# Reading a nanobody's interface with an RsaL-like domain

The surface this nanobody covers is a largely hydrophobic helix face, flanked by loops with exposed backbone groups. It belongs to the target, an RsaL-like HTH domain-containing protein from Pseudomonadota.

Target sequence: MSKLPAPGKKQPKPSLGNIKAVRLARGENQMQFWSRLGVTQSGGSRYEAGRGIPQPTGILAMLYLTGAIDDAALAKAKKAAKA

Starting nanobody: QVQLQESGGGLVQAGDSLRLSCAASGRTSSSIYMGWFRQAPGKEREFVAASLPGGLISDSVKGRFTISRNNAKNTVYLQMNSLKPEDTAVYYCVAFVFDLGSDGSVLDGYDYWGQGTQVTVSS

The predicted pose of the binder on its target:
Amino acid sequence: MSKLPAPGKKQPKPSLGNIKAVRLARGENQMQFWSRLGVTQSGGSRYEAGRGIPQPTGILAMLYLTGAIDDAALAKAKKAAKA
Amino acid sequence: QVQLQESGGGLVQAGDSLRLSCAASGRTSSSIYMGWFRQAPGKEREFVAASLPGGLISDSVKGRFTISRNNAKNTVYLQMNSLKPEDTAVYYCVAFVFDLGSDGSVLDGYDYWGQGTQVTVSS
Repeated sequence: MSKLPAPGKKQPKPSLGNIKAVRLARGENQMQFWSRLGVTQSGGSRYEAGRGIPQPTGILAMLYLTGAIDDAALAKAKKAAKA
Repeated sequence: QVQLQESGGGLVQAGDSLRLSCAASGRTSSSIYMGWFRQAPGKEREFVAASLPGGLISDSVKGRFTISRNNAKNTVYLQMNSLKPEDTAVYYCVAFVFDLGSDGSVLDGYDYWGQGTQVTVSS
């Protein structure tokens, strides 16, 4: 298992163009994966089927997948957005 | 497709300041966002800062580090003030690049990483 290559080497990266593979590599169903990003299960299913991902959603996904924001930060932001 | 050139690392004393730079070249059209991660020995890589509108700064360095960008040079800077020994790490520049469709949607996204620059803060 080598999902995280050594620092300083060119890393294989998940493609937003094949985001289903990204989700499956994480072992998550659509609800688990997409809801953390504020996307409904049905919205996520459409993105996985080839519908273009809105730029704000794509940016958020990349920030999360690279570790710039973690699950705690996402949960806090989602709670704040509902207030 | 995007090459990142980091500079500015070195050995400094606690309380000193240091400025890191990272210049991006190659595929630099539209939708490129830049930032910094760091990795201390024996620890996982952690986020430091990203040059988004308003700037995104990790809580661990907020108030001490600031990020800025020169769009004309496609260069991001990390100003590190009041350095502490716990800031010792290899600092990696990262670039996030998005391919957009004609309607503005994301067709694909990429992250490119530099080789890293060492910052060592002695007490």

Residues are numbered sequentially along each chain, not by an antibody scheme. Nothing here has been measured: all structures and binding outcomes are computational estimates.

At the start, the binder's Tyr33, Leu52, Phe96 and Phe98 lie along the target helix, while framework residues Phe37 and Phe47 cover the loop that follows it. CDR3 also reaches the target's loops around Leu16 and Ile53. Each variant is built from, and compared with, the best design so far, called the template. All mutations are in the binder.

## 1. Ser102 to Asp and Asp111 to Asn

Together, these CDR3 mutations are predicted to leave affinity about where it is. Position 102 has no stable contact with the target either way. Asp111 rests against target Lys13 and Thr66, whereas Asn hydrogen-bonds to the backbone of target Pro14 and leans on Met62. This looks like an even trade, and the template stays.

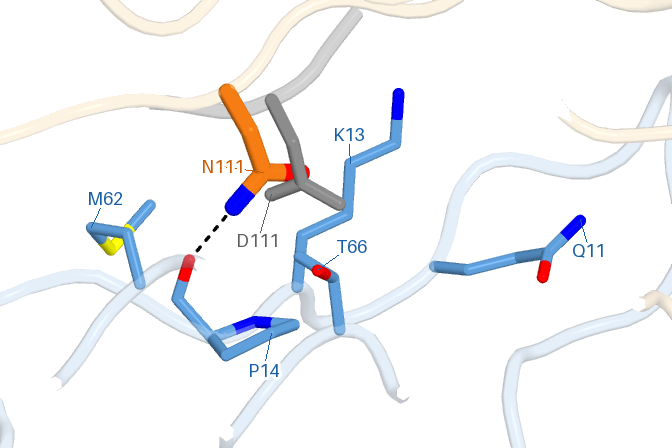
Asp111 to Asn near target Gln11, Lys13, Pro14, Met62 and Thr66, with the old side chain gray, the new one orange and target residues blue. Each close-up shows one of several predicted models, with close polar atoms joined by dashes; the discussion ignores those that don't recur across predictions.

## 2. Tyr110 to Thr

In a word, the prediction for Tyr110 to Thr is "better". The tyrosine in CDR3 lies against target Lys13, while threonine only grazes Lys13 and Met62. Next door, however, binder Gly109 gains a backbone-to-backbone hydrogen bond with target Leu16. Removing the bulky ring may let the two chains settle together. This variant becomes the template.

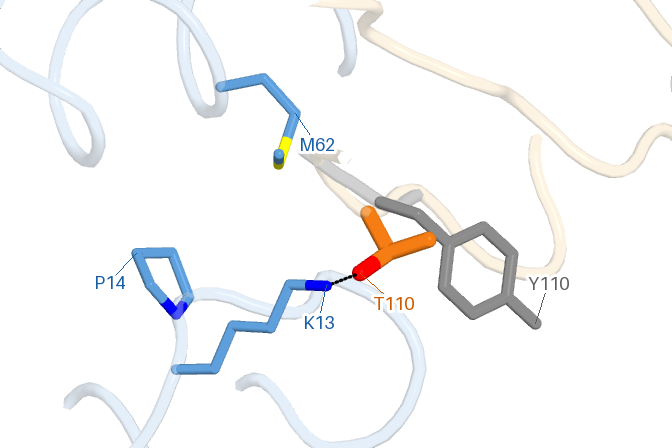
Tyr110 to Thr beside target Lys13, Pro14 and Met62.

## 3. Tyr33 to Asp

All told, this variant is predicted to bind far more weakly. Tyr33, in CDR1, sits on Ile59 of the target helix, and with aspartate the complex cannot be modelled reliably. A short, charged side chain is probably a poor substitute for a ring covering a hydrophobic patch. Tyr33 stays.

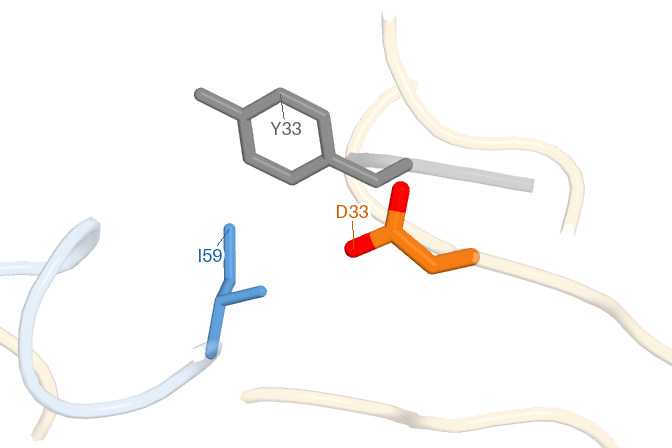
Tyr33 to Asp beside target Ile59.

## 4. Met34 to Leu and Gly109 to Ala

This pair is expected to leave binding essentially unchanged. Position 34, in CDR1, makes no lasting target contact as either residue. Ala109 keeps the backbone bond to target Leu16 and adds packing against Leu16 and Met62. A methyl group seems to fit, but the pair brings no gain and is set aside.

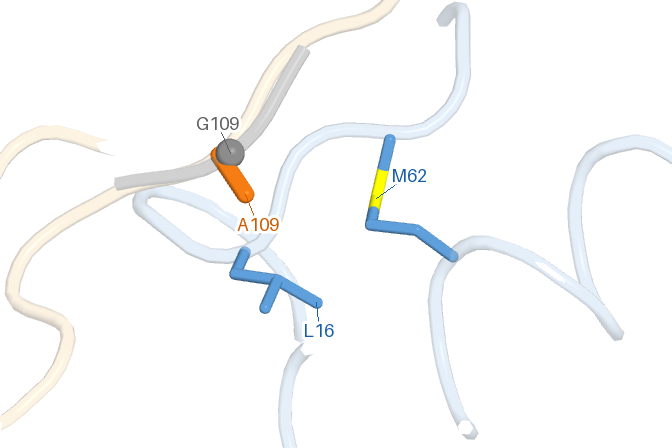
Gly109 to Ala beside target Leu16 and Met62.

## 5. Gly101 to Tyr and Asp111 to Ala

These CDR3 mutations improve predicted affinity. Where Gly101 has no regular contact, tyrosine hydrogen-bonds to the backbone of target Gly50 and rests on Gly52. Glycines leave a loop's backbone accessible, which may suit a flat ring with a polar tip.

Meanwhile, alanine gives up Asp111's backbone hydrogen bond to target Lys13 and only brushes Met62 and Thr66, which the aspartate presses against. Taking a charge away from methionine could also help, so neither mutation can claim the credit alone. Both enter the template.

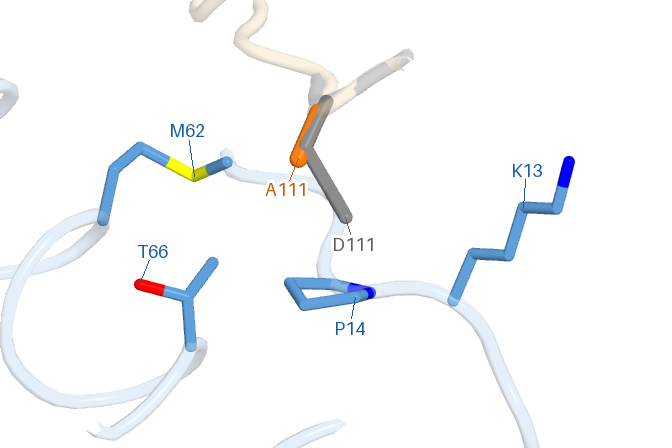
Asp111 to Ala among target Lys13, Pro14, Met62 and Thr66.

## 6. Thr110 to Val

The computed verdict on Thr110 to Val is neutral. Both residues skim target Pro14 and Met62, and valine also skims Ser15. Elsewhere, binder Leu52 loses its contact with target Leu63. Since valine matches threonine's shape, compactness seems to matter more here than the hydroxyl. The template keeps threonine.

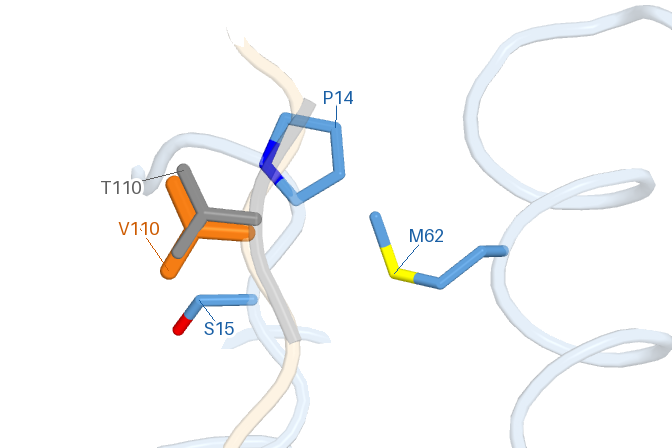
Thr110 to Val near target Pro14, Ser15 and Met62.

## 7. Gly104 to Ile

Overall, the Ile104 variant is modelled as a much weaker binder. The backbone of Gly104, in CDR3, hydrogen-bonds to target Gln55, and with isoleucine no dependable bound arrangement emerges. A branched side chain may crowd the site or prevent a bend that glycine makes easily. The mutation is dropped.

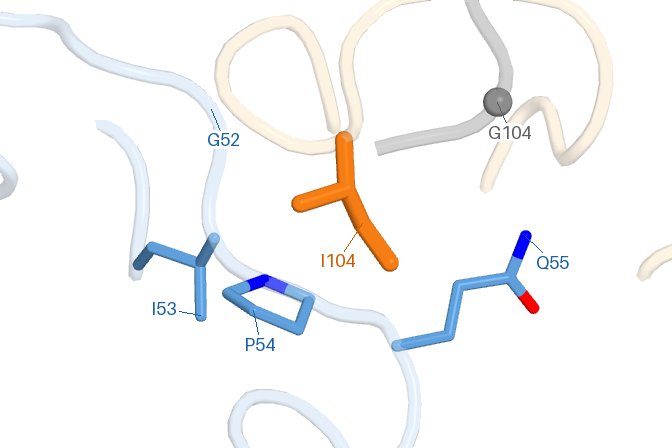
Gly104 to Ile near target Gly52, Ile53, Pro54 and Gln55, with the variant laid onto the earlier design's pose.

## 8. Leu107 to Lys

Leu107 to Lys is expected to improve binding. Either side chain makes only glancing contact with target Gly17, so the contacts do not explain the gain. One possibility is that this CDR3 position faces water, where lysine is more comfortable than leucine. Lys107 joins the template.

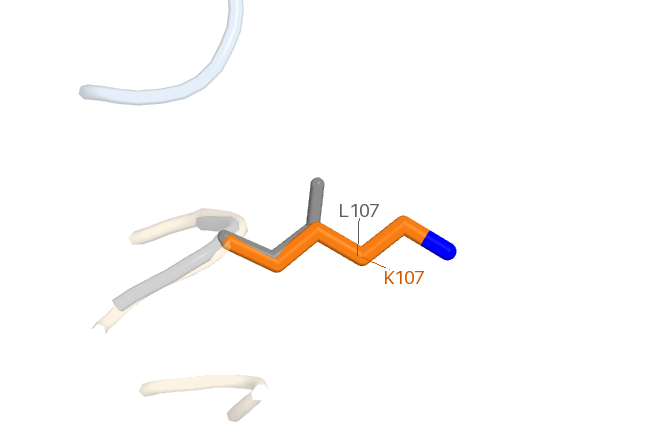
Leu107 to Lys, with no target residue close enough to be drawn.

## 9. Gly104 to Val

Gly104 to Val sharply lowers predicted affinity. Valine still hydrogen-bonds through its backbone to target Gln55, but binder Leu100 comes away from Gln55 and binder Asp108 stops packing against target Gly17. As with isoleucine, a branched residue here probably distorts the surrounding loop. Glycine stays.

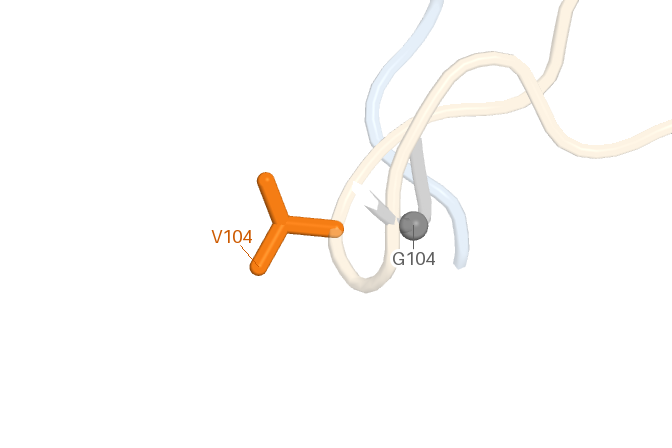
Gly104 to Val, with the old binder laid onto the new pose and no target residue close enough to be drawn.

## 10. Leu52 to Tyr

Summed up in a word, the predicted effect is "worse". Leu52, in CDR2, meets Leu63 on the target helix, whereas tyrosine finds no stable contact. Binder Phe98 also loses touch with target Leu16. The larger, more polar ring apparently cannot reproduce the fit between the leucines, and the template is unchanged.

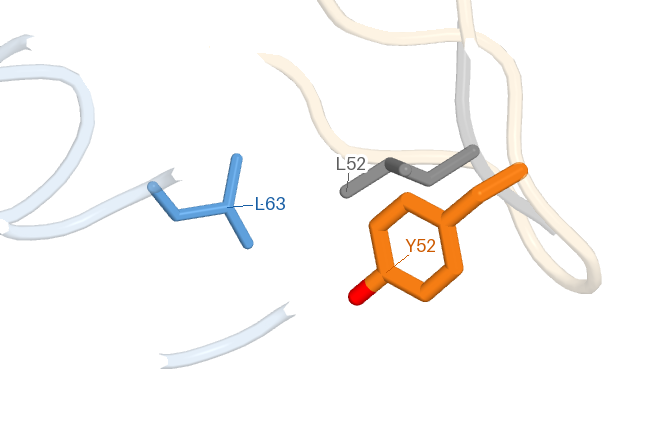
Leu52 to Tyr beside target Leu63.

## 11. Ser105 to Thr

On balance, the Thr105 variant is predicted to bind no differently. Ser105, in CDR3, rests on target Gly52, and threonine extends that contact to Ile53. The extra methyl seems tolerated, but an added contact need not mean added affinity. Serine is retained.

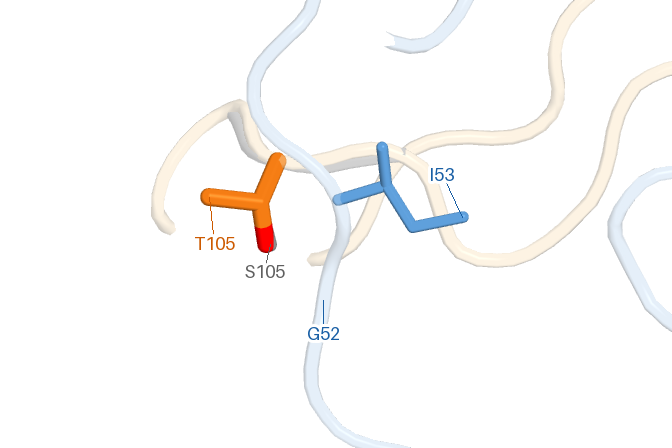
Ser105 to Thr beside target Gly52 and Ile53.

## 12. Asp108 to Phe and Ala111 to Val

This CDR3 pair is expected to weaken binding greatly. Asp108 hydrogen-bonds to target Ser15 and the backbone of Gly17. Phenylalanine can do neither, and merely grazes Leu16 and Gly17. Val111 presses on target Thr66, which alanine only brushes.

Elsewhere, binder Tyr33 and Gly109 gain hydrogen bonds to target Gln55 and Ser15 respectively, while binder Phe37 and Trp113 lose their contacts with target Gly67 and Thr66. Losing the aspartate's bonds is a plausible cause, though valine may contribute. Neither mutation is kept.

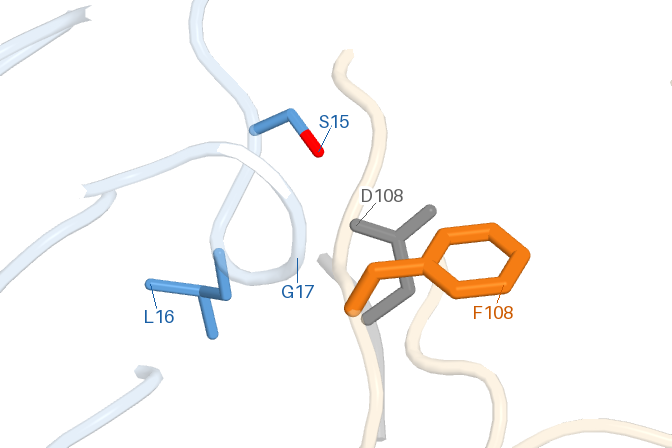
Asp108 to Phe near target Ser15, Leu16 and Gly17.

## 13. Phe96 to Asn

Predicted affinity falls steeply with Phe96 to Asn. The ring, at the base of CDR3, spans Met62, Leu63 and Thr66 on the target helix, while asparagine reaches only Met62. A small polar amide likely leaves this hydrophobic face poorly covered. Phe96 stays.

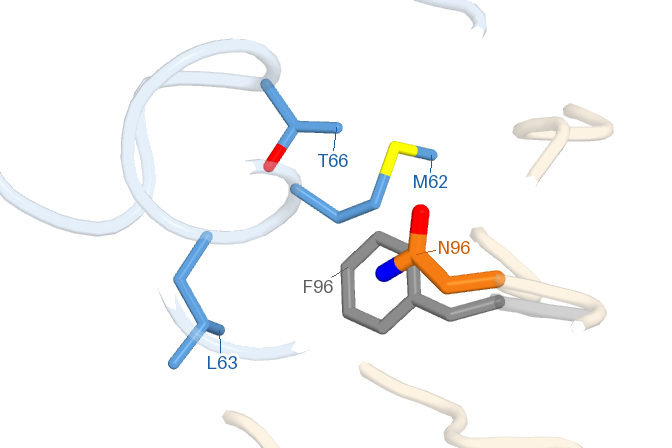
Phe96 to Asn against target Met62, Leu63 and Thr66.

## 14. Lys107 to Ile

For Lys107 to Ile, the computed verdict is "worse". Both residues make only faint contact with target Gly17, although binder Trp113 loses its packing against target Thr66. The local contacts offer no explanation, but lysine now outperforms both leucine and isoleucine, consistent with a water-facing position. The template keeps lysine.

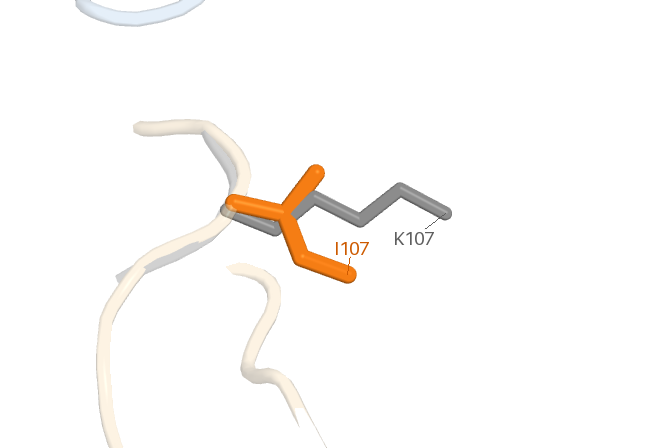
Lys107 to Ile, with no target residue close enough to be drawn.

## 15. Leu56 to His

Taken as a whole, the His56 variant is predicted to bind more weakly. Leu56, in CDR2, lightly touches target Ile69, and histidine lightly touches Ala68 as well. Such slight contacts explain little, though a polar ring may suit these nonpolar neighbors less well. Leucine remains.

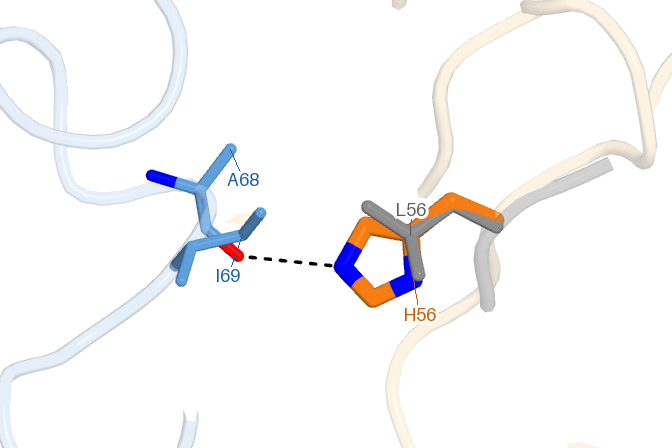
Leu56 to His near target Ala68 and Ile69.

## 16. Gly109 to Thr

Gly109 to Thr is expected to weaken binding severely. The backbone-to-backbone bond with target Leu16 gives way to a bond apparently made by threonine's side chain, which also packs against Leu16 and Met62. Binder Phe96 and Phe98 lose their contacts with target Leu63 and Leu16 respectively. Alanine seems to fit here, but a branched residue may wedge the surfaces apart. Glycine is kept.

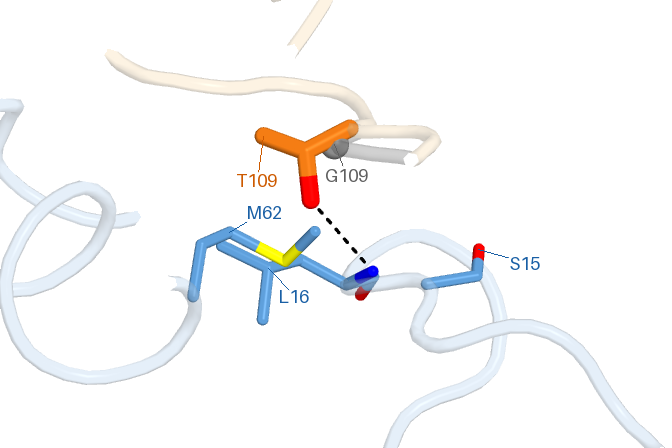
Gly109 to Thr among target Ser15, Leu16 and Met62.

## The resulting design

The best design combines Gly101 to Tyr, Leu107 to Lys, Tyr110 to Thr and Asp111 to Ala. It is predicted to bind far better than the starting nanobody, with moderate confidence in the modelled interface.

Final sequence: QVQLQESGGGLVQAGDSLRLSCAASGRTSSSIYMGWFRQAPGKEREFVAASLPGGLISDSVKGRFTISRNNAKNTVYLQMNSLKPEDTAVYYCVAFVFDLYSDGSVKDGTAYWGQGTQVTVSS

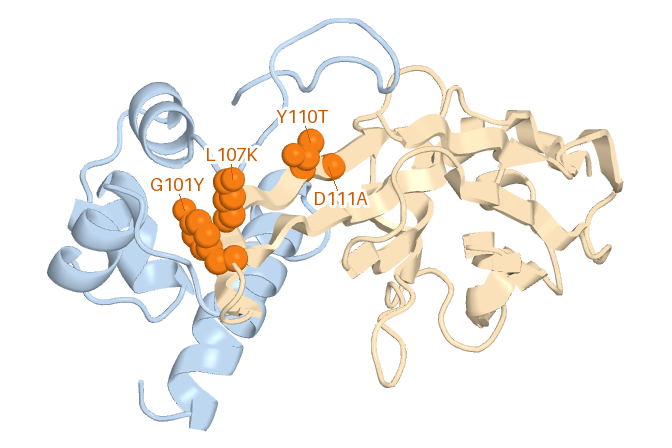
The final complex, with the target pale blue, the binder pale orange and side chains that differ from the start as orange spheres.

## What this target wants from a binder

The predictions favor hydrophobic cover for the target helix: binder Tyr33 on Ile59, Leu52 on Leu63, and Phe96 and Phe98 around Met62. Binder Phe37, Phe47 and Trp113 extend that cover over target Thr66 to Ala68, though they are untested by mutation.

Around this core, the models favor hydrogen bonds from CDR3: Tyr101 to target Gly50, Asp108 to Ser15 and Gly17, and the backbones of Gly104, Val106 and Gly109 to Gln55, Ile53 and Leu16 respectively. In the binder, they prefer glycine at 104, glycine or alanine at 109, a compact residue at 110, lysine at 107 and leucine at 56. Tyr101 and Ala111 are supported only as a pair.

The predictions argue against small polar replacements for the binder's rings at 33 and 96, tyrosine at 52, branched side chains at 104 and 109, leucine or isoleucine at 107, and the combination of Phe108 with Val111.